# Side-chain changes in a minibinder for a barstar domain-containing protein

The target is a barstar (barnase inhibitor) domain-containing protein from a Bryobacterales bacterium.

Target sequence: MSLSPEQILSRLDDPGTPVVWLDPSLPQELWDELPALAAQLGYHVIDLGRSGPIFDLSSLLQAFGRLLRSSPFFDHSLPSLRDCLLAAEPDTPRGLLILFPEPDPLRQSDEAAFEEFIEVLETVDEIRRREGRPGLKAIVRD

Starting binder sequence: SLDEDEEIVFEDGKVMSVEEIKRYAQHKKTQGPKEEGLEEEKEKLYKEVEEKAGKVESLEELVELFKMVEEAWDELERKYKELQNQ

Co-folded model of the target and the binder:
């Protein structure tokens, strides 16, 4: 049974699933539909695929620096990223959605950074939901 | 010429600076097995990338630099496979 973009996004409704993992064989065309559809559904989308290559911690944090643009306060560290994502108040009702279409270069070259990044996302979602706020979700094609 | 910290938006919406492409090229140079013949070729290819990076003045040239980095990796992978077959 093949997934549709709607089925993929519906998996984000499960509060126990902050990160949805998609098979890398998923057609690029299906992935390309996700940002616009997610925005229509009420997510504030942060698409890491619209940044340069991500292959280590520094490149990951630079990508977020460009995408978060709100912050002279973002100091390009994981603790600062966590704080920025916790403080974010998008005007969208479903909260934040991070799209990570090409995680393999990071995971293969800097696995510790990849794992720490995932832990940050899970922590941010948990804290935001405990505060009664829309959480943080991610879709990772890995 | 572009300053190393300037960012240019590609047609597909990606945002990169000359500095970021140079770091990406250095990352690619560290990839793959460390074979004596390949190490010299990696260095030659990335020296060419570095020279071109110093001359980037337009979006078209930035796109060409990025493609050159991508093609350098493909070339190294092909040569690695040839060495494994011998």
């Amino acid at each position: 049974m093949s997934l549709s973009p709607e089925q993929i996004l519906s998996r984000l409704d499960d509060p126990g699933t902050p990160v949805v993992w998609l098979d890398p064989s998923l057609p690029q065309e299906l992935w390309d539909e996700l940002p616009a559809l997610a925005a229509q559904l009420g997510y504030h989308v942060i698409d890491l695929g619209r940044s340069g290559p991500i292959f280590d911690l520094s490149s990951l944090l630079q990508a977020f620096g460009r995408l978060l643009r709100s912050s002279p306060f973002f100091d390009h560290s994981l603790p600062s990223l966590r704080d920025c994502l916790l403080a974010a108040e998008p005007d969208t009702p479903r909260g934040l959605l991070i799209l990570f279409p090409e995680p393999d270069p990071l995971r293969q070259s800097d696995e510790a950074a990849f794992e720490e990044f995932i832990e940050v996302l899970e922590t941010v979602d948990e804290i935001r939901r405990r505060e009664g706020r829309p959480g943080l979700k991610a879709i990772v094609r890995d | 010429s572009l300053d190393e910290d300037e960012e240019i938006v590609f047609e597909d919406g990606k945002v990169m600076s000359v500095e970021e492409i140079k770091r990406y090229a250095q990352h690619k140079k560290t990839q793959g097995p460390k074979e004596e013949g390949l190490e010299e070729e990696k260095e030659k290819l990335y020296k060419e990338v570095e020279e071109k990076a110093g001359k980037v003045e337009s979006l078209e040239e930035l796109v060409e630099l990025f493609k050159m980095v991508e093609e350098a990796w493909d070339e190294l992978e092909r040569k690695y496979k040839e060495l494994q077959n011998q």

Every structure and effect on binding described here is predicted by computation, not measured.

## 1. p.Lys14Tyr/p.Arg23Ile

The mutant p.Lys14Tyr/p.Arg23Ile comes out behind the starting design in the prediction. The binder trades positive charges in strand 2 and helix 1 for an aromatic ring and a branched hydrocarbon. Neither design has a reliable placement on the target, so contacts cannot explain the difference.

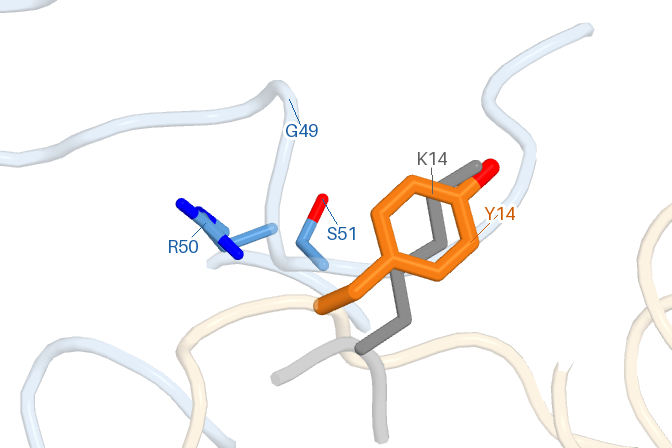
The p.Lys14Tyr change, with the old side chain gray, the new one orange, and target Gly49, Arg50 and Ser51 blue. Throughout, dashed lines are the polar contacts of just the one model drawn; the text follows the consensus of the predictions, so the two can differ.

## 2. p.Met16Phe/p.Arg23Gln/p.His27Met

The prediction puts p.Met16Phe/p.Arg23Gln/p.His27Met behind the start. A rigid ring replaces flexible methionine in binder strand 2, while helix 1 loses a positive charge and a polar ring. How the binder meets the target remains uncertain.

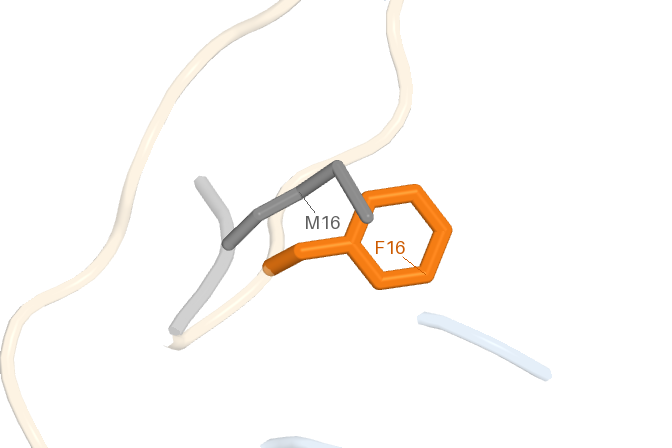
The p.Met16Phe change, with the old binder overlaid on the new pose and no target residue close enough to draw.

## 3. p.Lys14Leu/p.Val15Ala/p.Phe66Met

With p.Lys14Leu/p.Val15Ala/p.Phe66Met, the binder falls behind the start in the prediction. Its strand 2 loses a charge and a valine, and helix 3 loses an aromatic ring. Alanine generally suits strands less than valine does, a possible cost, but there is no dependable interface to examine.

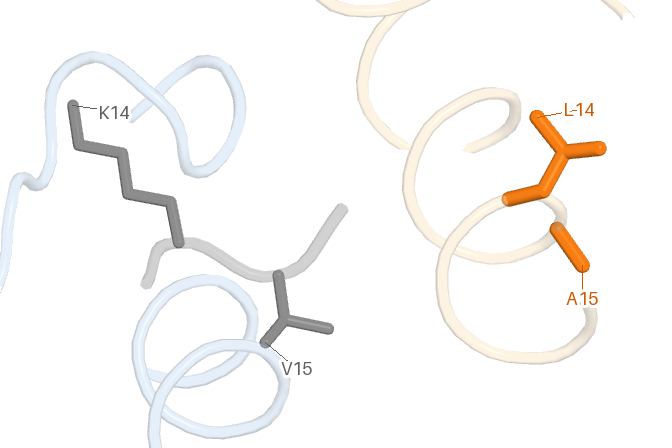
The p.Lys14Leu/p.Val15Ala changes, with the old binder overlaid on the new pose and no target residue in drawing range.

## 4. p.Glu7Thr/p.Glu20Met/p.Tyr24Phe

The combination p.Glu7Thr/p.Glu20Met/p.Tyr24Phe is predicted to trail the start. It removes negative charges from binder strand 1 and helix 1, along with a tyrosine hydroxyl in that helix. The less polar surface still finds no convincing position on the target.

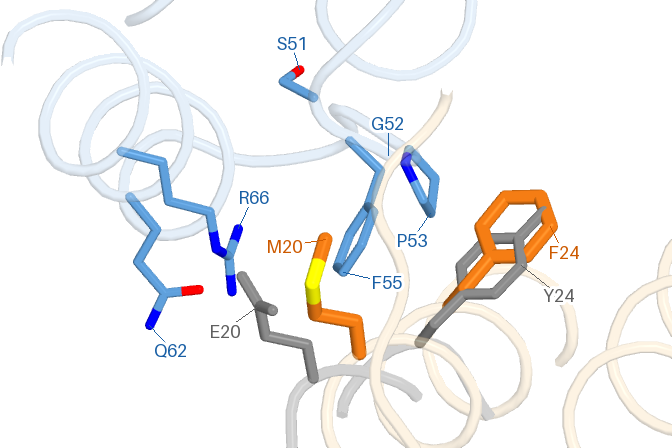
The p.Glu20Met/p.Tyr24Phe changes with target Ser51, Gly52, Pro53, Phe55, Gln62 and Arg66.

## 5. p.Glu20Gln

On its own, p.Glu20Gln comes out behind the start in the prediction. Glutamine keeps roughly the shape of this binder helix 1 residue but is neutral. The negative charge may therefore be useful, although neither pose is certain enough to identify a partner.

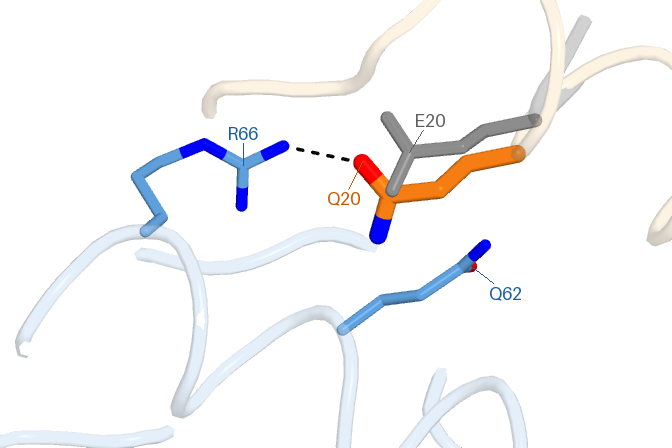
The p.Glu20Gln change with target Gln62 and Arg66.

## 6. p.Asp12Val/p.Glu20Asp

The pair p.Asp12Val/p.Glu20Asp lands behind the start in the prediction. A binder loop residue becomes hydrophobic, and the helix 1 acid keeps its charge but shortens. Aspartate's reduced reach or poorer fit to helices could matter, but the loop change and the unresolved pose leave the cause open.

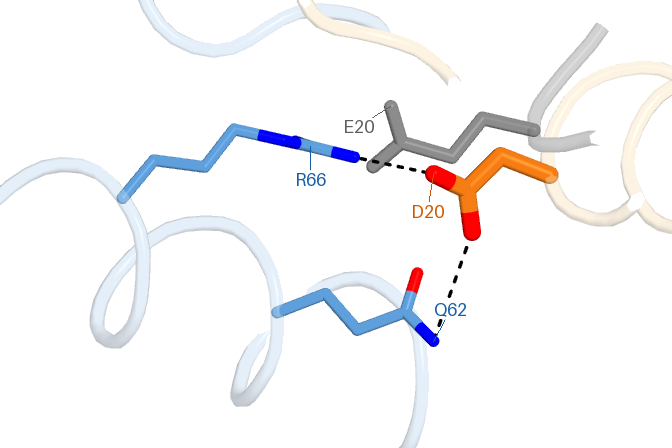
The p.Glu20Asp change with target Gln62 and Arg66.

## 7. p.Glu7Leu/p.Arg23Ala/p.Phe66Ala

In the prediction, p.Glu7Leu/p.Arg23Ala/p.Phe66Ala finishes behind the start. Binder strand 1 loses an acid, and large side chains in helices 1 and 3 shrink to methyl groups. Such trimming can remove packing surface, though no trustworthy contacts confirm that here.

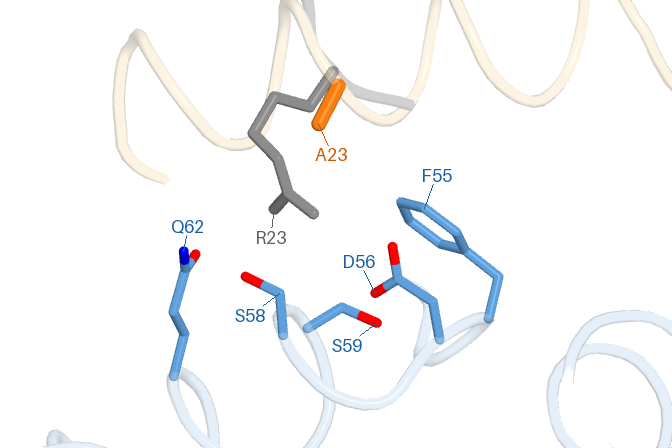
The p.Arg23Ala change with target Phe55, Asp56, Ser58, Ser59 and Gln62.

## 8. p.Asp12Asn/p.Arg23Ala

The mutant p.Asp12Asn/p.Arg23Ala ranks behind the start in the prediction. It neutralizes a binder loop acid and truncates the helix 1 arginine, without settling the pose. Each replacement of binder Arg23 so far accompanies a setback, suggesting the arginine is useful, but none tests it alone.

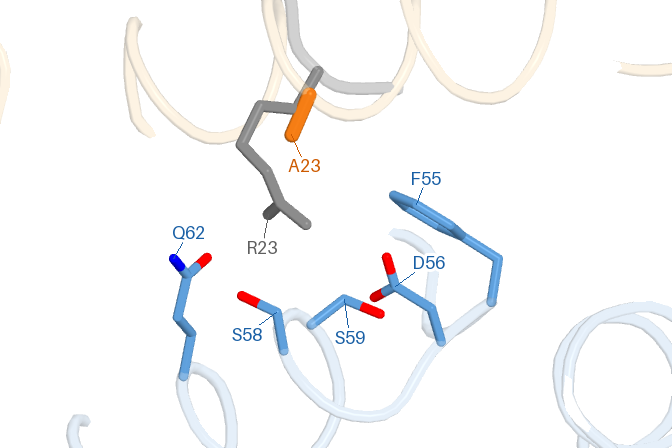
Target Phe55, Asp56, Ser58, Ser59 and Gln62 around the p.Arg23Ala change.

## 9. p.Gly13Ser/p.Glu20Met/p.Phe66Leu

The prediction places p.Gly13Ser/p.Glu20Met/p.Phe66Leu behind the start. Binder strand 2 gives up a flexible glycine, helix 1 a charge and helix 3 an aromatic ring. With the binding geometry still unclear, no particular contact can be blamed.

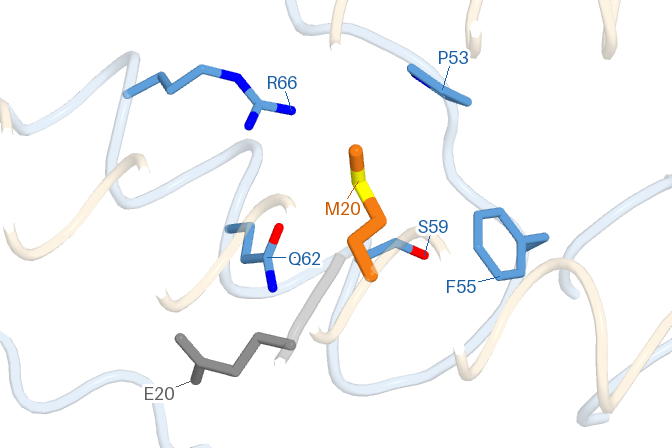
The p.Glu20Met change with target Pro53, Phe55, Ser59, Gln62 and Arg66, the old binder overlaid on the new pose.

## 10. p.Val15Ala/p.Glu20Gly/p.Arg23Asn

Introducing p.Val15Ala/p.Glu20Gly/p.Arg23Asn leaves the binder behind the start in the prediction. Glycine and asparagine are poor helix formers, and strand 2 loses a strand-favoring valine. Helix 1 or the strand may become less stable, but the modelled complex is too uncertain to interpret.

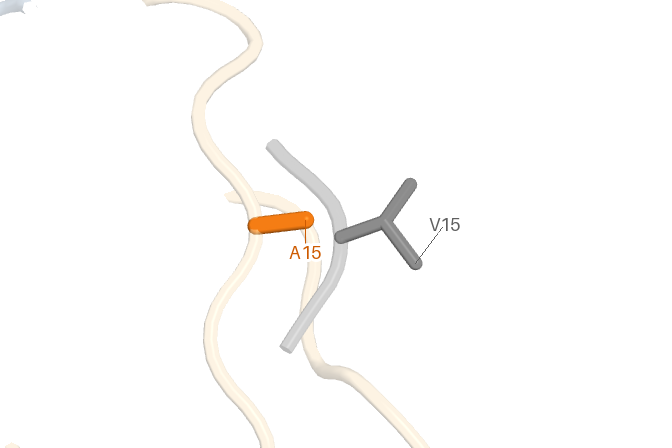
The p.Val15Ala change, with the old binder overlaid on the new pose and no target residue near enough to show.

## 11. p.Glu7Lys/p.Gly13Leu/p.Glu20Lys

The mutant p.Glu7Lys/p.Gly13Leu/p.Glu20Lys comes out behind in the prediction, so the start remains the best design so far. Charges reverse in binder strand 1 and helix 1, and strand 2 gains bulk. No credible pose emerges to show which change matters.

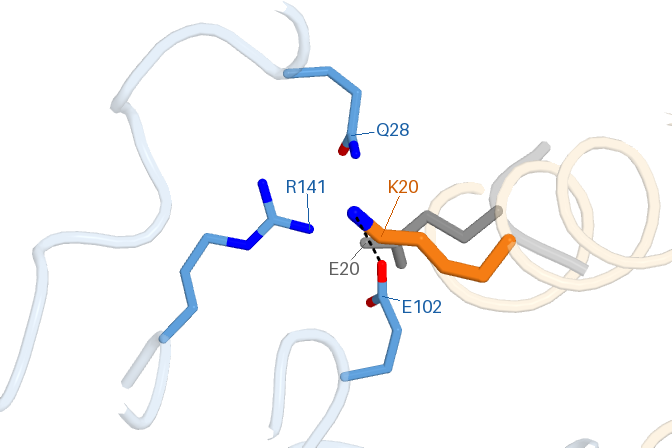
The p.Glu20Lys change with target Gln28, Glu102 and Arg141, the old binder overlaid on the new pose.

## 12. p.Val56Ala/p.Leu59Ile/p.Leu62Ile

The mutant p.Val56Ala/p.Leu59Ile/p.Leu62Ile comes out far ahead in the prediction and becomes the best design so far. The binder now has a well-defined placement, with its Val15 against target Arg66, its Met16 against target Gly52 and Pro53, and its His27 against target Phe55.

Yet binder Ala56, in a loop, and Ile59 and Ile62, in helix 3, make no consistent contact with the target. These changes in size and branching may adjust the binder's internal packing and so the face it presents. Their individual contributions are unknown, and all are carried forward.

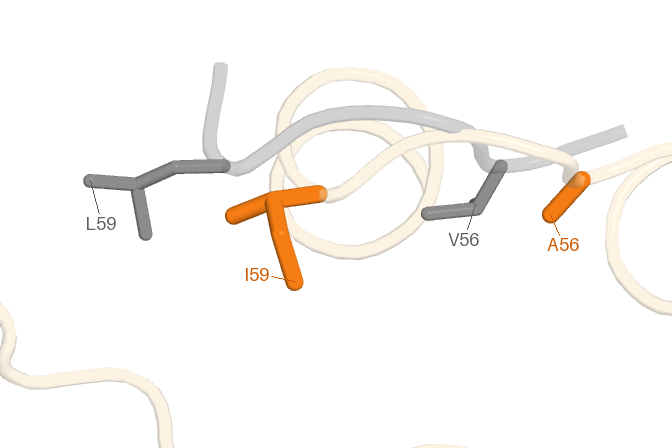
The p.Val56Ala/p.Leu59Ile changes, with the old binder overlaid on the new pose and no target residue in drawing range.

## 13. p.Val15Ala/p.Met16Val/p.Glu19Arg

With p.Val15Ala/p.Met16Val/p.Glu19Arg, the binder drops far behind the best design so far in the prediction, and its placement becomes unreliable. Beforehand, its strand 2 residues Val15 and Met16 rest against target Arg66, Gly52 and Pro53, while its helix 1 Glu19 grazes target Gln62. Shorter side chains may give up that packing, and an added positive charge may suit this arginine-bearing site poorly. The mutant does not separate these possibilities.

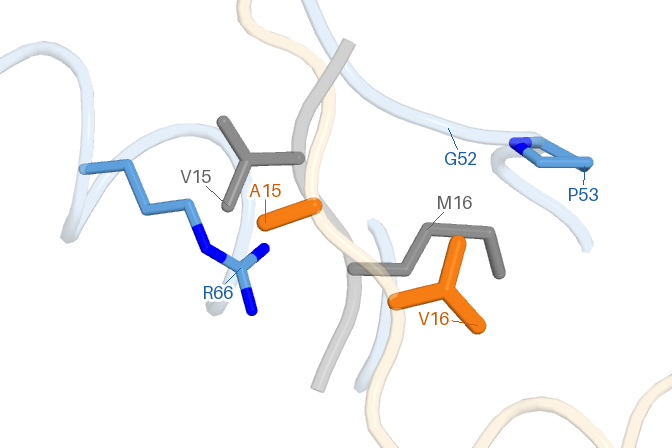
The p.Val15Ala/p.Met16Val changes with target Gly52, Pro53 and Arg66, the mutant overlaid on the earlier design's pose.

## 14. p.Glu7Pro

The single change p.Glu7Pro falls behind the best design so far in the prediction. Binder Glu7, in strand 1, forms salt bridges with target Arg66 and Arg69, whereas proline only brushes Arg66.

Elsewhere, binder Val15 gains backbone hydrogen bonds with target Arg50 and Gly52. Binder Lys14 gains a hydrogen bond to the backbone of target Gly49 but leaves Gly52, and binder Arg23 loses its bond to target Ser58. The losses, particularly of charge pairing, plausibly outweigh the gains, and proline may also strain the strand.

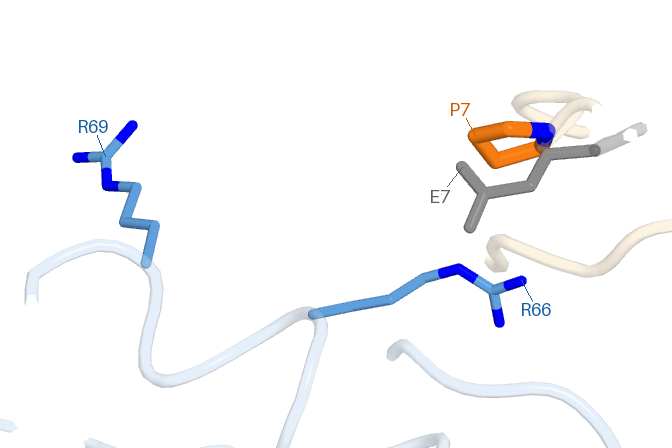
The p.Glu7Pro change with target Arg66 and Arg69.

## 15. p.His27Phe

The prediction puts p.His27Phe ahead of the best design so far, and the change is kept. In binder helix 1, histidine lies against target Phe55, and phenylalanine retains that contact while also reaching target Pro105 and Ser109. The larger, nonpolar ring probably fits the patch formed by the target's phenylalanine and proline more fully, with no polar nitrogens to bury.

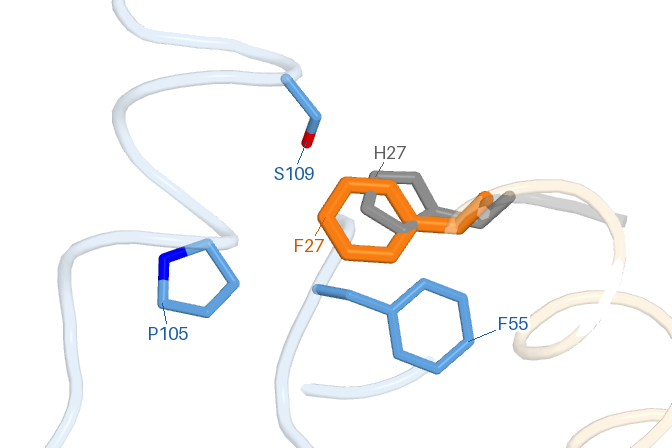
The p.His27Phe change with target Phe55, Pro105 and Ser109.

## 16. p.Phe10Leu/p.Ser17His/p.Ala53Leu

The mutant p.Phe10Leu/p.Ser17His/p.Ala53Leu moves ahead in the prediction and becomes the best design so far. In binder strand 2, Ser17 only skims target Arg66, whereas the longer histidine lies against it and hydrogen-bonds to it. Binder Leu10, in strand 1, lightly meets target Gly52, where phenylalanine has no lasting contact. Binder position 53, in helix 2, has none before or after.

Binder Val15 also gains backbone hydrogen bonds with target Arg50 and Gly52, while binder Glu7 exchanges its salt bridge to target Arg66 for packing. The histidine and the backbone pairing are plausible contributors, but no single change can take the credit.

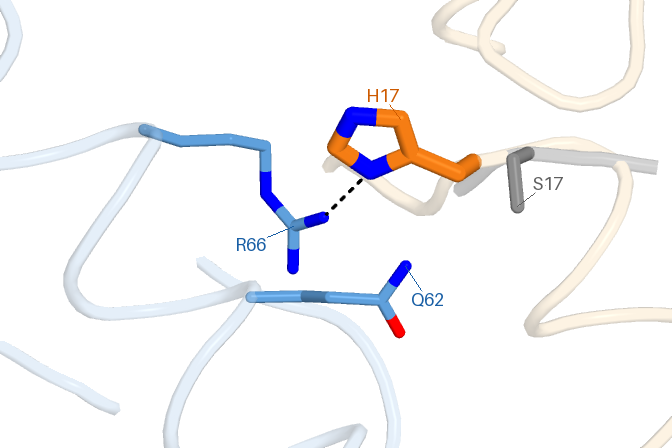
The p.Ser17His change with target Gln62 and Arg66.

## 17. p.Pro33Gln/p.Met68Phe

Adding p.Pro33Gln/p.Met68Phe brings the binder out ahead of the best design so far in the prediction, and both changes are retained. Neither binder position, in a loop and helix 3 respectively, steadily touches the target before or after, so contacts do not explain the gain. A freer loop or altered internal packing might.

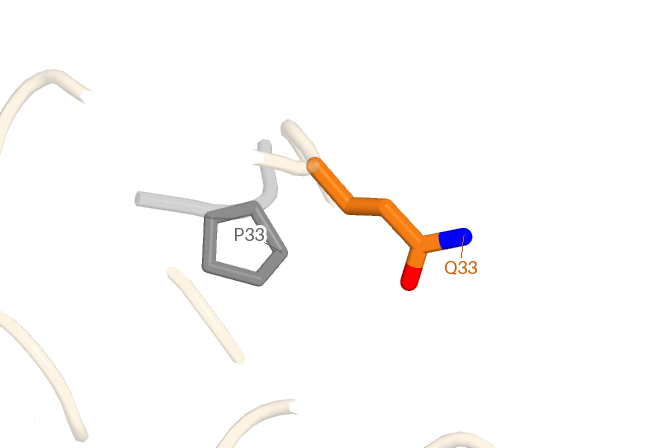
The p.Pro33Gln change, with the old binder overlaid on the new pose and no target residue close enough to draw.

## 18. p.Glu7Val/p.Tyr24Phe/p.Glu70Trp

The mutant p.Glu7Val/p.Tyr24Phe/p.Glu70Trp comes out far behind the best design so far in the prediction and has no dependable pose. Before the changes, binder Glu7 lies against target Arg66 and pairs with Arg69, binder Tyr24 rests on target Pro53 and Phe55, and binder Glu70, in helix 3, just reaches Pro53. Valine cannot form the salt bridge, a likely cost that agrees with p.Glu7Pro. The missing hydroxyl or the bulky tryptophan may also contribute.

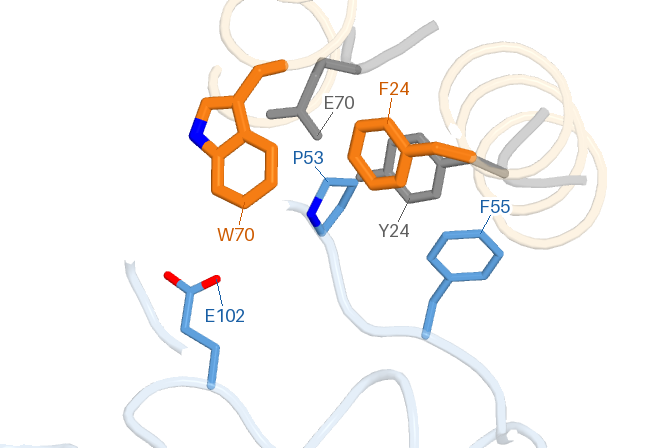
The p.Tyr24Phe/p.Glu70Trp changes with target Pro53, Phe55 and Glu102.

## What the predictions favor

The best design overall is mutant 17, which accumulates the changes of mutants 12, 15, 16 and 17. It comes out far ahead of the start in the prediction, with a confidently modelled interface.

Final binder sequence: SLDEDEEIVLEDGKVMHVEEIKRYAQFKKTQGQKEEGLEEEKEKLYKEVEEKLGKAESIEEIVELFKFVEEAWDELERKYKELQNQ

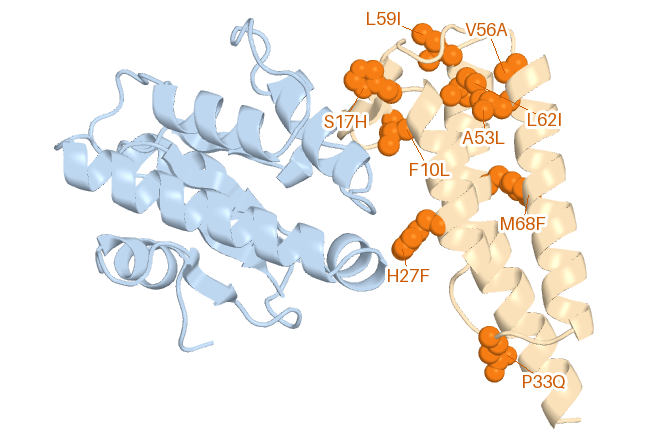
The final complex, with the target pale blue, the binder pale orange and side chains that differ from the start as orange spheres.

The predictions favor nonpolar and aromatic cover for target Pro53 and Phe55. Binder Met16 and Phe66 meet Pro53, binder Tyr24 spans both, and binder Phe27 extends from Phe55 to target Pro105 and Ser109. Phenylalanine at position 27 is the only gain demonstrated in isolation.

Around this patch, they favor acids facing the target's arginines: binder Glu7 pairs with Arg69 and binder Glu20 with Arg66, which binder Val15 and His17 also engage. Binder Arg23 pairs with target Asp56 and hydrogen-bonds to target Ser58 and Gln62, the latter also a partner of binder Glu19. Along strand 2, the binder's Val15 backbone bonds to target Arg50 and Gly52, and its Lys14 lies against target Arg50 and Ser51.

The predictions disfavor removing the acid at binder position 7 or 20. On the weaker evidence of combined changes, they also disfavor replacing binder Arg23 or Phe66 and shortening Val15 or Met16. Binder positions outside the interface deserve attention too, since the large predicted gain comes from residues with no consistent target contact.